Student: How can a small protein grip a site made of exposed aromatic and aliphatic side chains beside a strand with backbone groups to satisfy? The target is a DUF192 domain-containing protein from Pseudidiomarina, and the binder is a 66-residue minibinder.

Target sequence: MKQGRFILYHNNHCLWNDVLVMESFPQRLLGMLHQSGIPRQRAYWFPRCSAIHSWGMRFAIDVVGLNKQQQIVAVHRNIQPGRVIHIPAAASVIECEAGYPLPLESWQGFNLQFIQKEVTYG

Starting design: GYLPRGDNPDERLFASLMRARKRRYSAENGIPIAELTGADMSAVFLAAVDDFLVEYPRERRRRARQ

Predicted starting complex, target first:
């Protein structure tokens, strides 16, 4: 599974230092399903995604939609369990636990850059 | 989490399991499918995931033999 961090491109500010990339369908399906919460630095990035659900979640989430250039085009805060959200402008979606402490809304239009973590041999 | 689109065999497998669980839930609880709440859909989804975890390895093995 790919791991890395997301930064704001223009100033290198780190938004999440521990991003998991949900590539395979089982990964994308299972996501955060059996967790009671997520560390503040953890986010889940769903490539090729323009709609999400919170079915079976045990906590609320904050959601960020990115376009093909990885610019922030949507921010949805505090999505309660049992919801479906369509983000037509998004080419990918980031999910994290609700209450993200920084002003995501003021960064709409800004580019994010994913920096992949060095692969370790297992 | 990711809302499946049905664009590949894995997503189609899950979609079929989801439909079956939705119909079963509706019948068992006497709730029309159009009236299922977010809480109802969460229960349906969790059951379909359990079914998928059983069926997905079997389906992968079947495809590997082709």
């Amino acid at each position: 599974m790919k791991q890395g961090r997301f930064i704001l491109y223009h100033n290198n500010h780190c938004l999440w230092n521990d991003v998991l990339v949900m590539e395979s369908f089982p990964q994308r399906l299972l996501g955060m399903l059996h967790q009671s919460g997520i560390p503040r630095q953890r986010a889940y990035w769903f490539p090729r995604c323009s709609a999400i659900h919170s079915w079976g979640m045990r906590f609320a989430i904050d959601v960020v939609g990115l376009n093909k250039q990885q610019q922030i085009v949507a921010v949805h805060r505090n999505i309660q369990p049992g919801r479906v959200i369509h983000i037509p402008a998004a080419a990918s979606v980031i999910e994290c636990e609700a209450g993200y402490p920084l002003p995501l809304e003021s960064w709409q239009g800004f580019n994010l850059q994913f920096i992949q973590k060095e692969v370790t041999y297992g | 989490g990711y809302l499946p689109r049905g664009d590949n065999p894995d997503e189609r497998l899950f979609a079929s399991l989801m439909r079956a669980r939705k119909r079963r839930y509706s019948a068992e609880n006497g709730i029309p499918i159009a009236e299922l709440t977010g809480a109802d859909m969460s229960a349906v989804f969790l059951a379909a995931v359990d079914d998928f975890l059983v069926e997905y390895p079997r389906e992968r093995r079947r495809r590997a033999r082709q």

Tutor: It has to cover the greasy surface while supplying hydrogen-bond partners. Here the binder's N-terminal strand pairs with the target's backbone at Ala51 and His53, while two binder helices cover the target's Phe25, Leu29 and Trp55. All the structures and outcomes we discuss are computed predictions, with no measurement behind them.

Student: What does F52Y do, in the binder's second helix?

Tutor: It ranks worse than the starting design, which remains the running best. Tyrosine lies against the target's Phe25 and Leu29 just as phenylalanine does, and the binder's Arg5 gains a hydrogen bond to the backbone of target Arg48. The new hydroxyl finds no partner on the target, so it may be an uncompensated polar group in an oily spot.

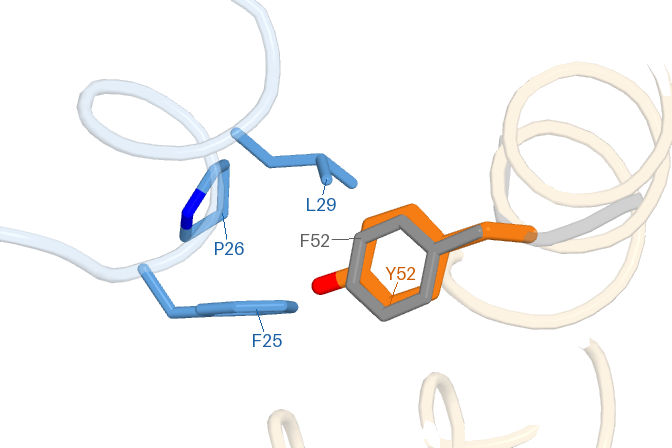
F52Y near the target's Phe25, Pro26 and Leu29, with the old side chain gray, the new one orange and target residues blue. Here and below, any dashes link polar atoms that lie close in one sampled model; the discussion ignores those that don't recur across predictions.

Student: And P4W, in the binder's strand?

Tutor: Predicted affinity rises, and this variant becomes the running best. Proline touches only the target's Phe25, whereas tryptophan reaches both Phe25 and Trp55. Its broad ring probably helps by bridging the target's helix and the loop across the site.

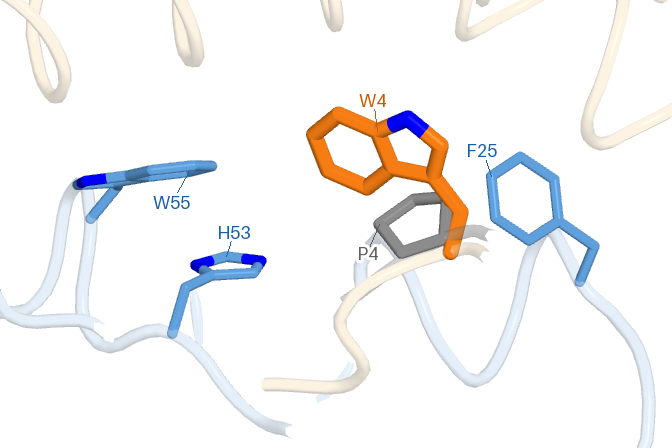
P4W with the target's Phe25, His53 and Trp55.

Student: With Trp4 carried forward, how does S42Y fare in the second helix?

Tutor: It ranks far worse. Serine sits against the target's Trp55 and hydrogen-bonds to the backbone of Gly56. Tyrosine touches both residues but loses that bond. Despite some new contacts elsewhere, the binder's Leu3 lets go of the target's His53 and Trp55, and its Leu46 leaves Gly56. The ring seems too bulky for such a close approach.

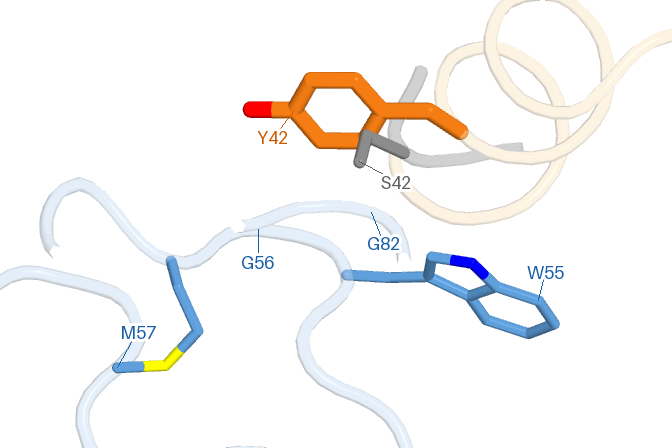
S42Y with the target's Trp55, Gly56, Met57 and Gly82.

Student: What about Y56R, farther along that helix?

Tutor: The ranking is about level, so Tyr56 stays. Both side chains rest on the target's Pro26. Arginine's hydrocarbon stem can plausibly stand in for the ring there.

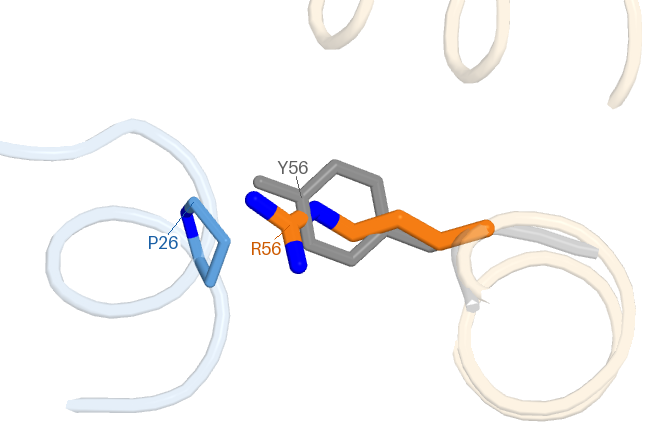
Y56R beside the target's Pro26.

Student: How does R5F do, in the loop after the binder's strand?

Tutor: Predicted affinity falls. In the running best, Arg5 hydrogen-bonds to the backbone of the target's Arg48. Phenylalanine cannot make that bond and only grazes the target's Ser50 and Ala51, so it apparently trades a polar contact for very little burial.

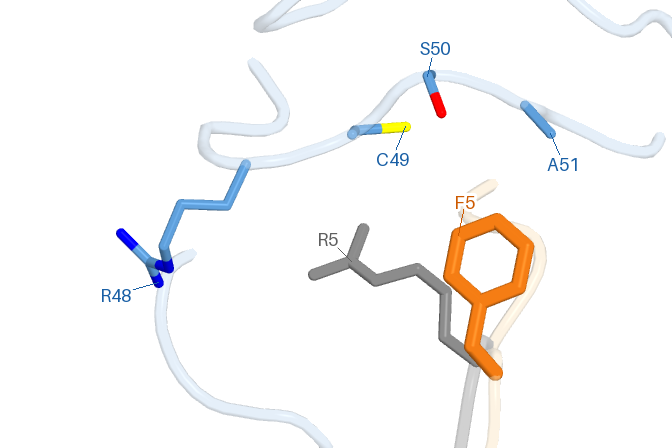
R5F with the target's Arg48, Cys49, Ser50 and Ala51.

Student: What happens with G1P, at the binder's N-terminus?

Tutor: This variant ranks better and takes over as the running best. Glycine hydrogen-bonds through its backbone to the target's His53 and Glu95. Proline keeps the His53 pairing, gives up the Glu95 bond, and nestles among the target's Met32, Phe46, His53 and Met57. The binder's Trp4 also reaches His53, while its Tyr2 loses a hydrogen bond to that residue. Filling a largely nonpolar pocket seems to outweigh the lost bonds.

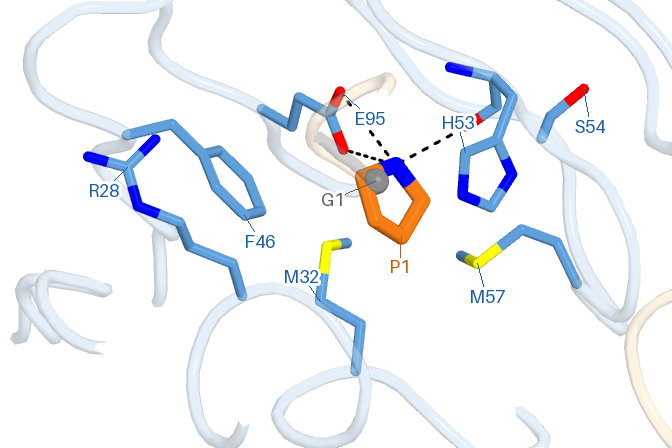
G1P with the target's Arg28, Met32, Phe46, His53, Ser54, Met57 and Glu95.

Student: So the running best carries P4W+G1P. What does E11V do in the first helix?

Tutor: It lowers predicted affinity. Valine touches the target's Phe25, as glutamate does, but contacts shift elsewhere. Some appear, while the binder's Pro1, Val49 and Leu53 lose the target's Met32, Leu29 and Leu30, respectively. Valine branches at its beta carbon and is less suited to a helix, which may alter how the binder sits.

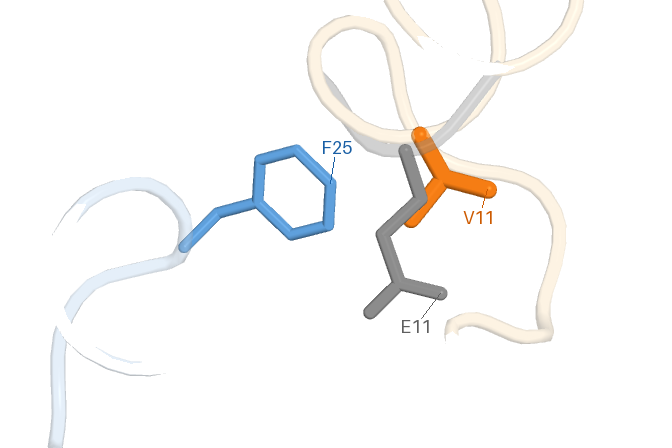
E11V beside the target's Phe25.

Student: And E11D, which keeps the charge?

Tutor: That also ranks worse than the running best. The shorter aspartate hardly reaches the target's Phe25, and the binder's Tyr2 and Trp4 lose that ring too. Binder Pro1 shifts from the target's Met32 toward Leu30 and Gly31. Taken with valine, this suggests that glutamate's length and helix preference matter, and that charge alone is not enough.

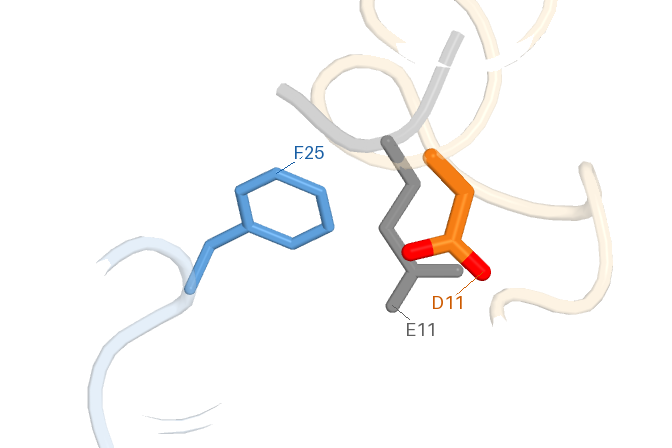
E11D beside the target's Phe25.

Student: How about L3I, swapping isomers in the strand?

Tutor: Predicted affinity falls sharply. Like leucine, isoleucine pairs with the backbone of the target's Ala51 and touches Ala51, Ile52, His53 and Trp55, so its own contacts do not explain the drop. Next door, though, the binder's Trp4 loses the target's Phe25 and His53. Moving the branch may displace that neighbor, and a new bond from binder Arg5 to target Ser50 does not compensate.

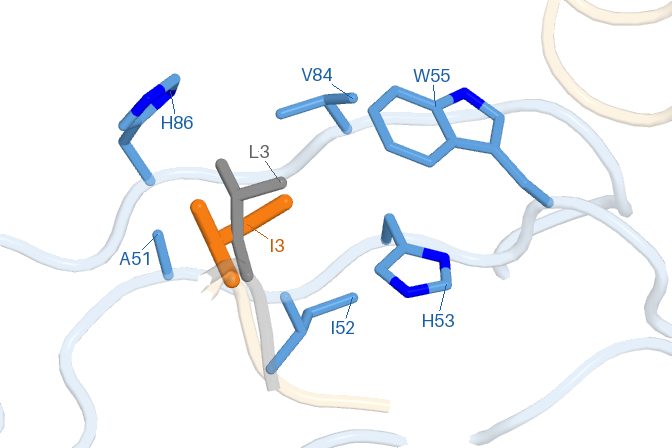
L3I with the target's Ala51, Ile52, His53, Trp55, Val84 and His86.

Student: What comes of D7E, in the binder's loop?

Tutor: The ranking hardly moves, and Asp7 stays. Neither acid makes a lasting contact with the target, so the extra length probably just extends into water. The bond from binder Arg5 to target Ser50 appears here too, without evident benefit.

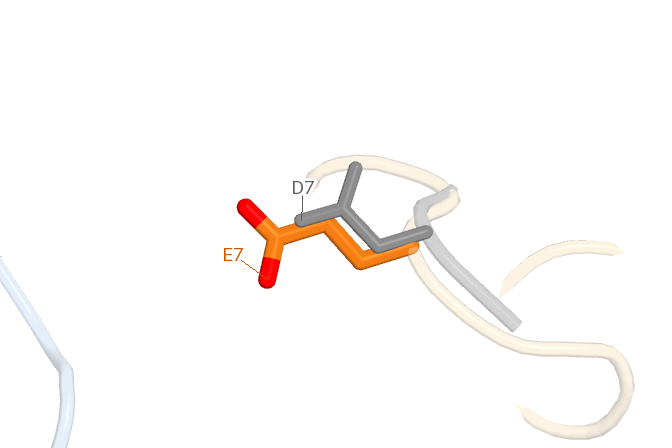
D7E, with no target residue close enough to be drawn.

Student: And F45Y, in the second helix?

Tutor: Predicted affinity is essentially unchanged, so Phe45 is kept. Both rings meet the target's Leu29, His53 and Trp55, and tyrosine adds a hydrogen bond to the Leu29 backbone. Meanwhile binder Trp4 loses target His53, and binder Val49 loses target Leu33. Unlike at position 52, the hydroxyl has a partner, which may be why it is tolerated.

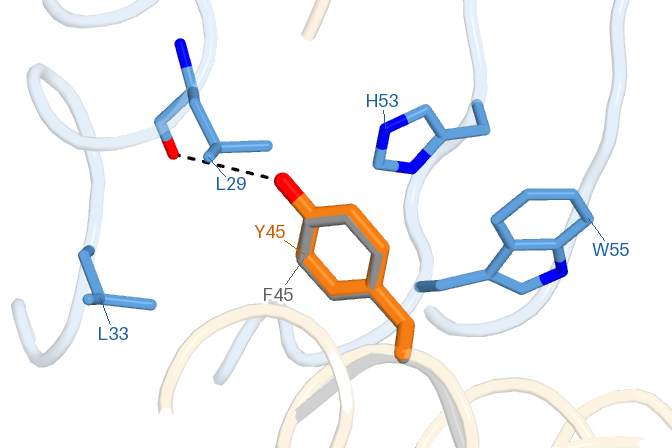
F45Y with the target's Leu29, Leu33, His53 and Trp55.

Student: What does M41G do, one turn earlier?

Tutor: It ranks worse. Methionine lies against the target's Trp55, which glycine scarcely brushes. Although the binder's Tyr2 regains its bond to target His53, removing the side chain likely uncovers part of the tryptophan, and glycine may loosen the helix as well.

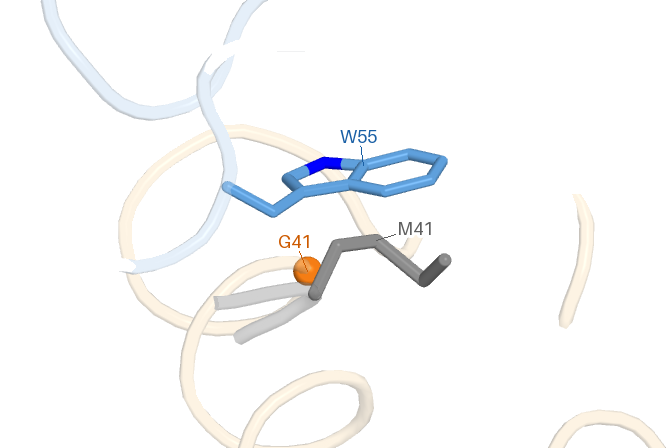
M41G beside the target's Trp55.

Student: Back at position 45, how does F45L compare?

Tutor: It ranks about even with the running best and is not adopted. Leucine keeps the target's Trp55 but loses Leu29 and His53, while binder Phe52 picks up target Pro26. An aromatic ring therefore seems dispensable here.

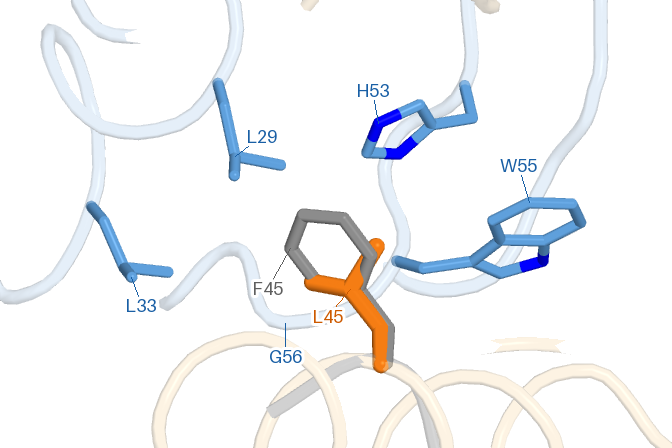
F45L with the target's Leu29, Leu33, His53, Trp55 and Gly56.

Student: What about V49I, in the same helix?

Tutor: Predicted affinity holds steady, so Val49 remains. Isoleucine keeps valine's contacts with the target's Leu29 and Leu33 and adds Leu30. Binder Trp4 also trades target His53 for Leu29. There appears to be room for the added carbon, but no net reward.

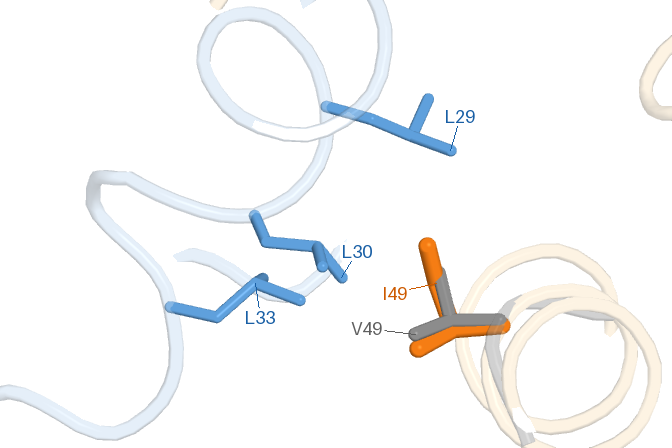
V49I with the target's Leu29, Leu30 and Leu33.

Student: And F45I?

Tutor: This variant ranks worse. Isoleucine keeps the target's His53 and Trp55 and loses Leu29, but leucine loses Leu29 without penalty, so that alone cannot be the reason. Here the binder's Val49 and Leu53 also part from the target's Leu33 and Leu30, and its Pro1 moves off Met32 toward Leu30, Gly31 and Leu33. Beta branching at this spot may disturb the seating of the helix, since phenylalanine, tyrosine and leucine all lack it.

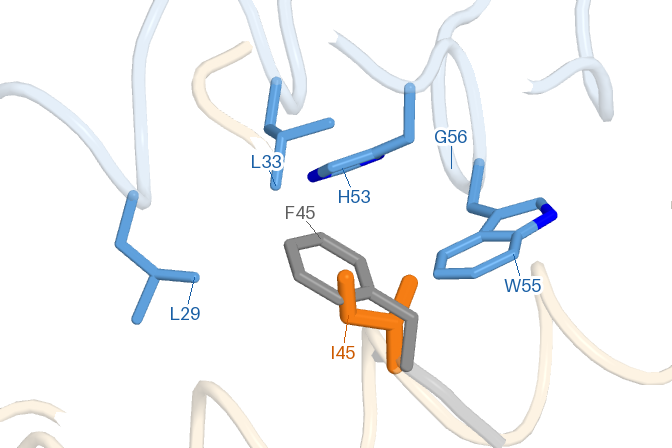
F45I with the target's Leu29, Leu33, His53, Trp55 and Gly56.

Student: How does L53I fare, later in that helix?

Tutor: It ranks much the same, and Leu53 is retained. Either isomer touches the target's Leu30, and binder Phe52 gains target Pro26. This more peripheral position seems less particular about branching.

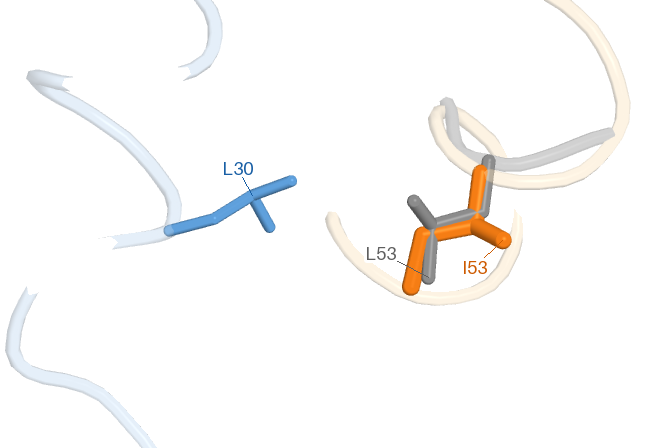
L53I beside the target's Leu30.

Student: What does V49M do?

Tutor: Predicted affinity falls. Methionine keeps the target's Leu29 but exchanges Leu33 for Leu30. The binder's Leu53 loses Leu30, its Pro1 loses target Met32, and its Trp4 shifts from target His53 to Leu29. Isoleucine reaches Leu30 without those losses at Leu53 and Pro1, so the longer, flexible chain may crowd a space better suited to compact residues.

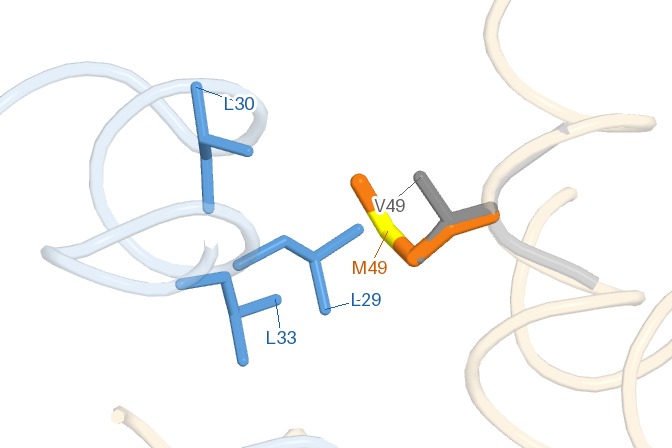
V49M with the target's Leu29, Leu30 and Leu33.

Student: Which design is best overall?

Tutor: The one carrying P4W+G1P. It ranks better than the start, and its interface is predicted with confidence, though whether it really binds is unknown.

Final design: PYLWRGDNPDERLFASLMRARKRRYSAENGIPIAELTGADMSAVFLAAVDDFLVEYPRERRRRARQ

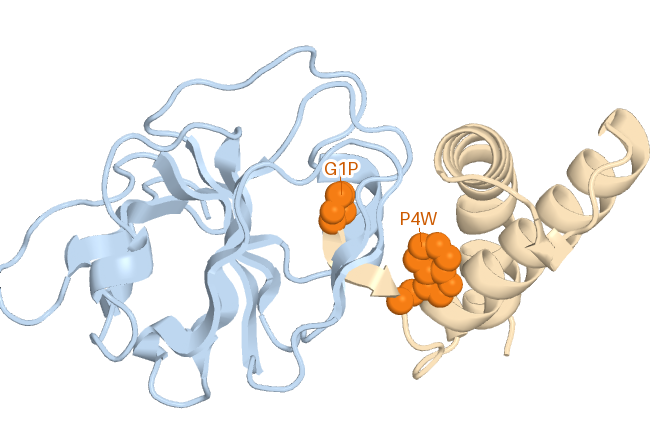
The whole final complex, with the target pale blue, the binder pale orange and the side chains that differ from the start as orange spheres.

Student: What does this target want from a binder, then?

Tutor: The predictions favor a strand that pairs with the target's Ala51 and His53 and fills the surrounding nonpolar space. That means proline at binder position 1 for the pocket by the target's Met32, Phe46 and Met57, leucine at 3, and tryptophan at 4 spanning the target's Phe25 and Trp55. The binder's Tyr2 is also part of this surface, but no variant tests it. Just beyond the strand, arginine at 5 is preferred to phenylalanine.

On the binder's helices, the predictions favor glutamate at 11 and phenylalanine at 52 against the target's Phe25. Around the target's Trp55, they favor methionine at 41, a small hydrogen-bonding serine at 42, and phenylalanine, tyrosine or leucine at 45. Valine or isoleucine at 49 suits the target's leucine patch, and binder positions 7, 53 and 56 tolerate the swaps tried.

Above all, they argue against a bulky ring at 42 and isoleucine at 3. They also disfavor isoleucine at 45, shorter side chains at 11, glycine at 41, methionine at 49 and an unpartnered hydroxyl at 52.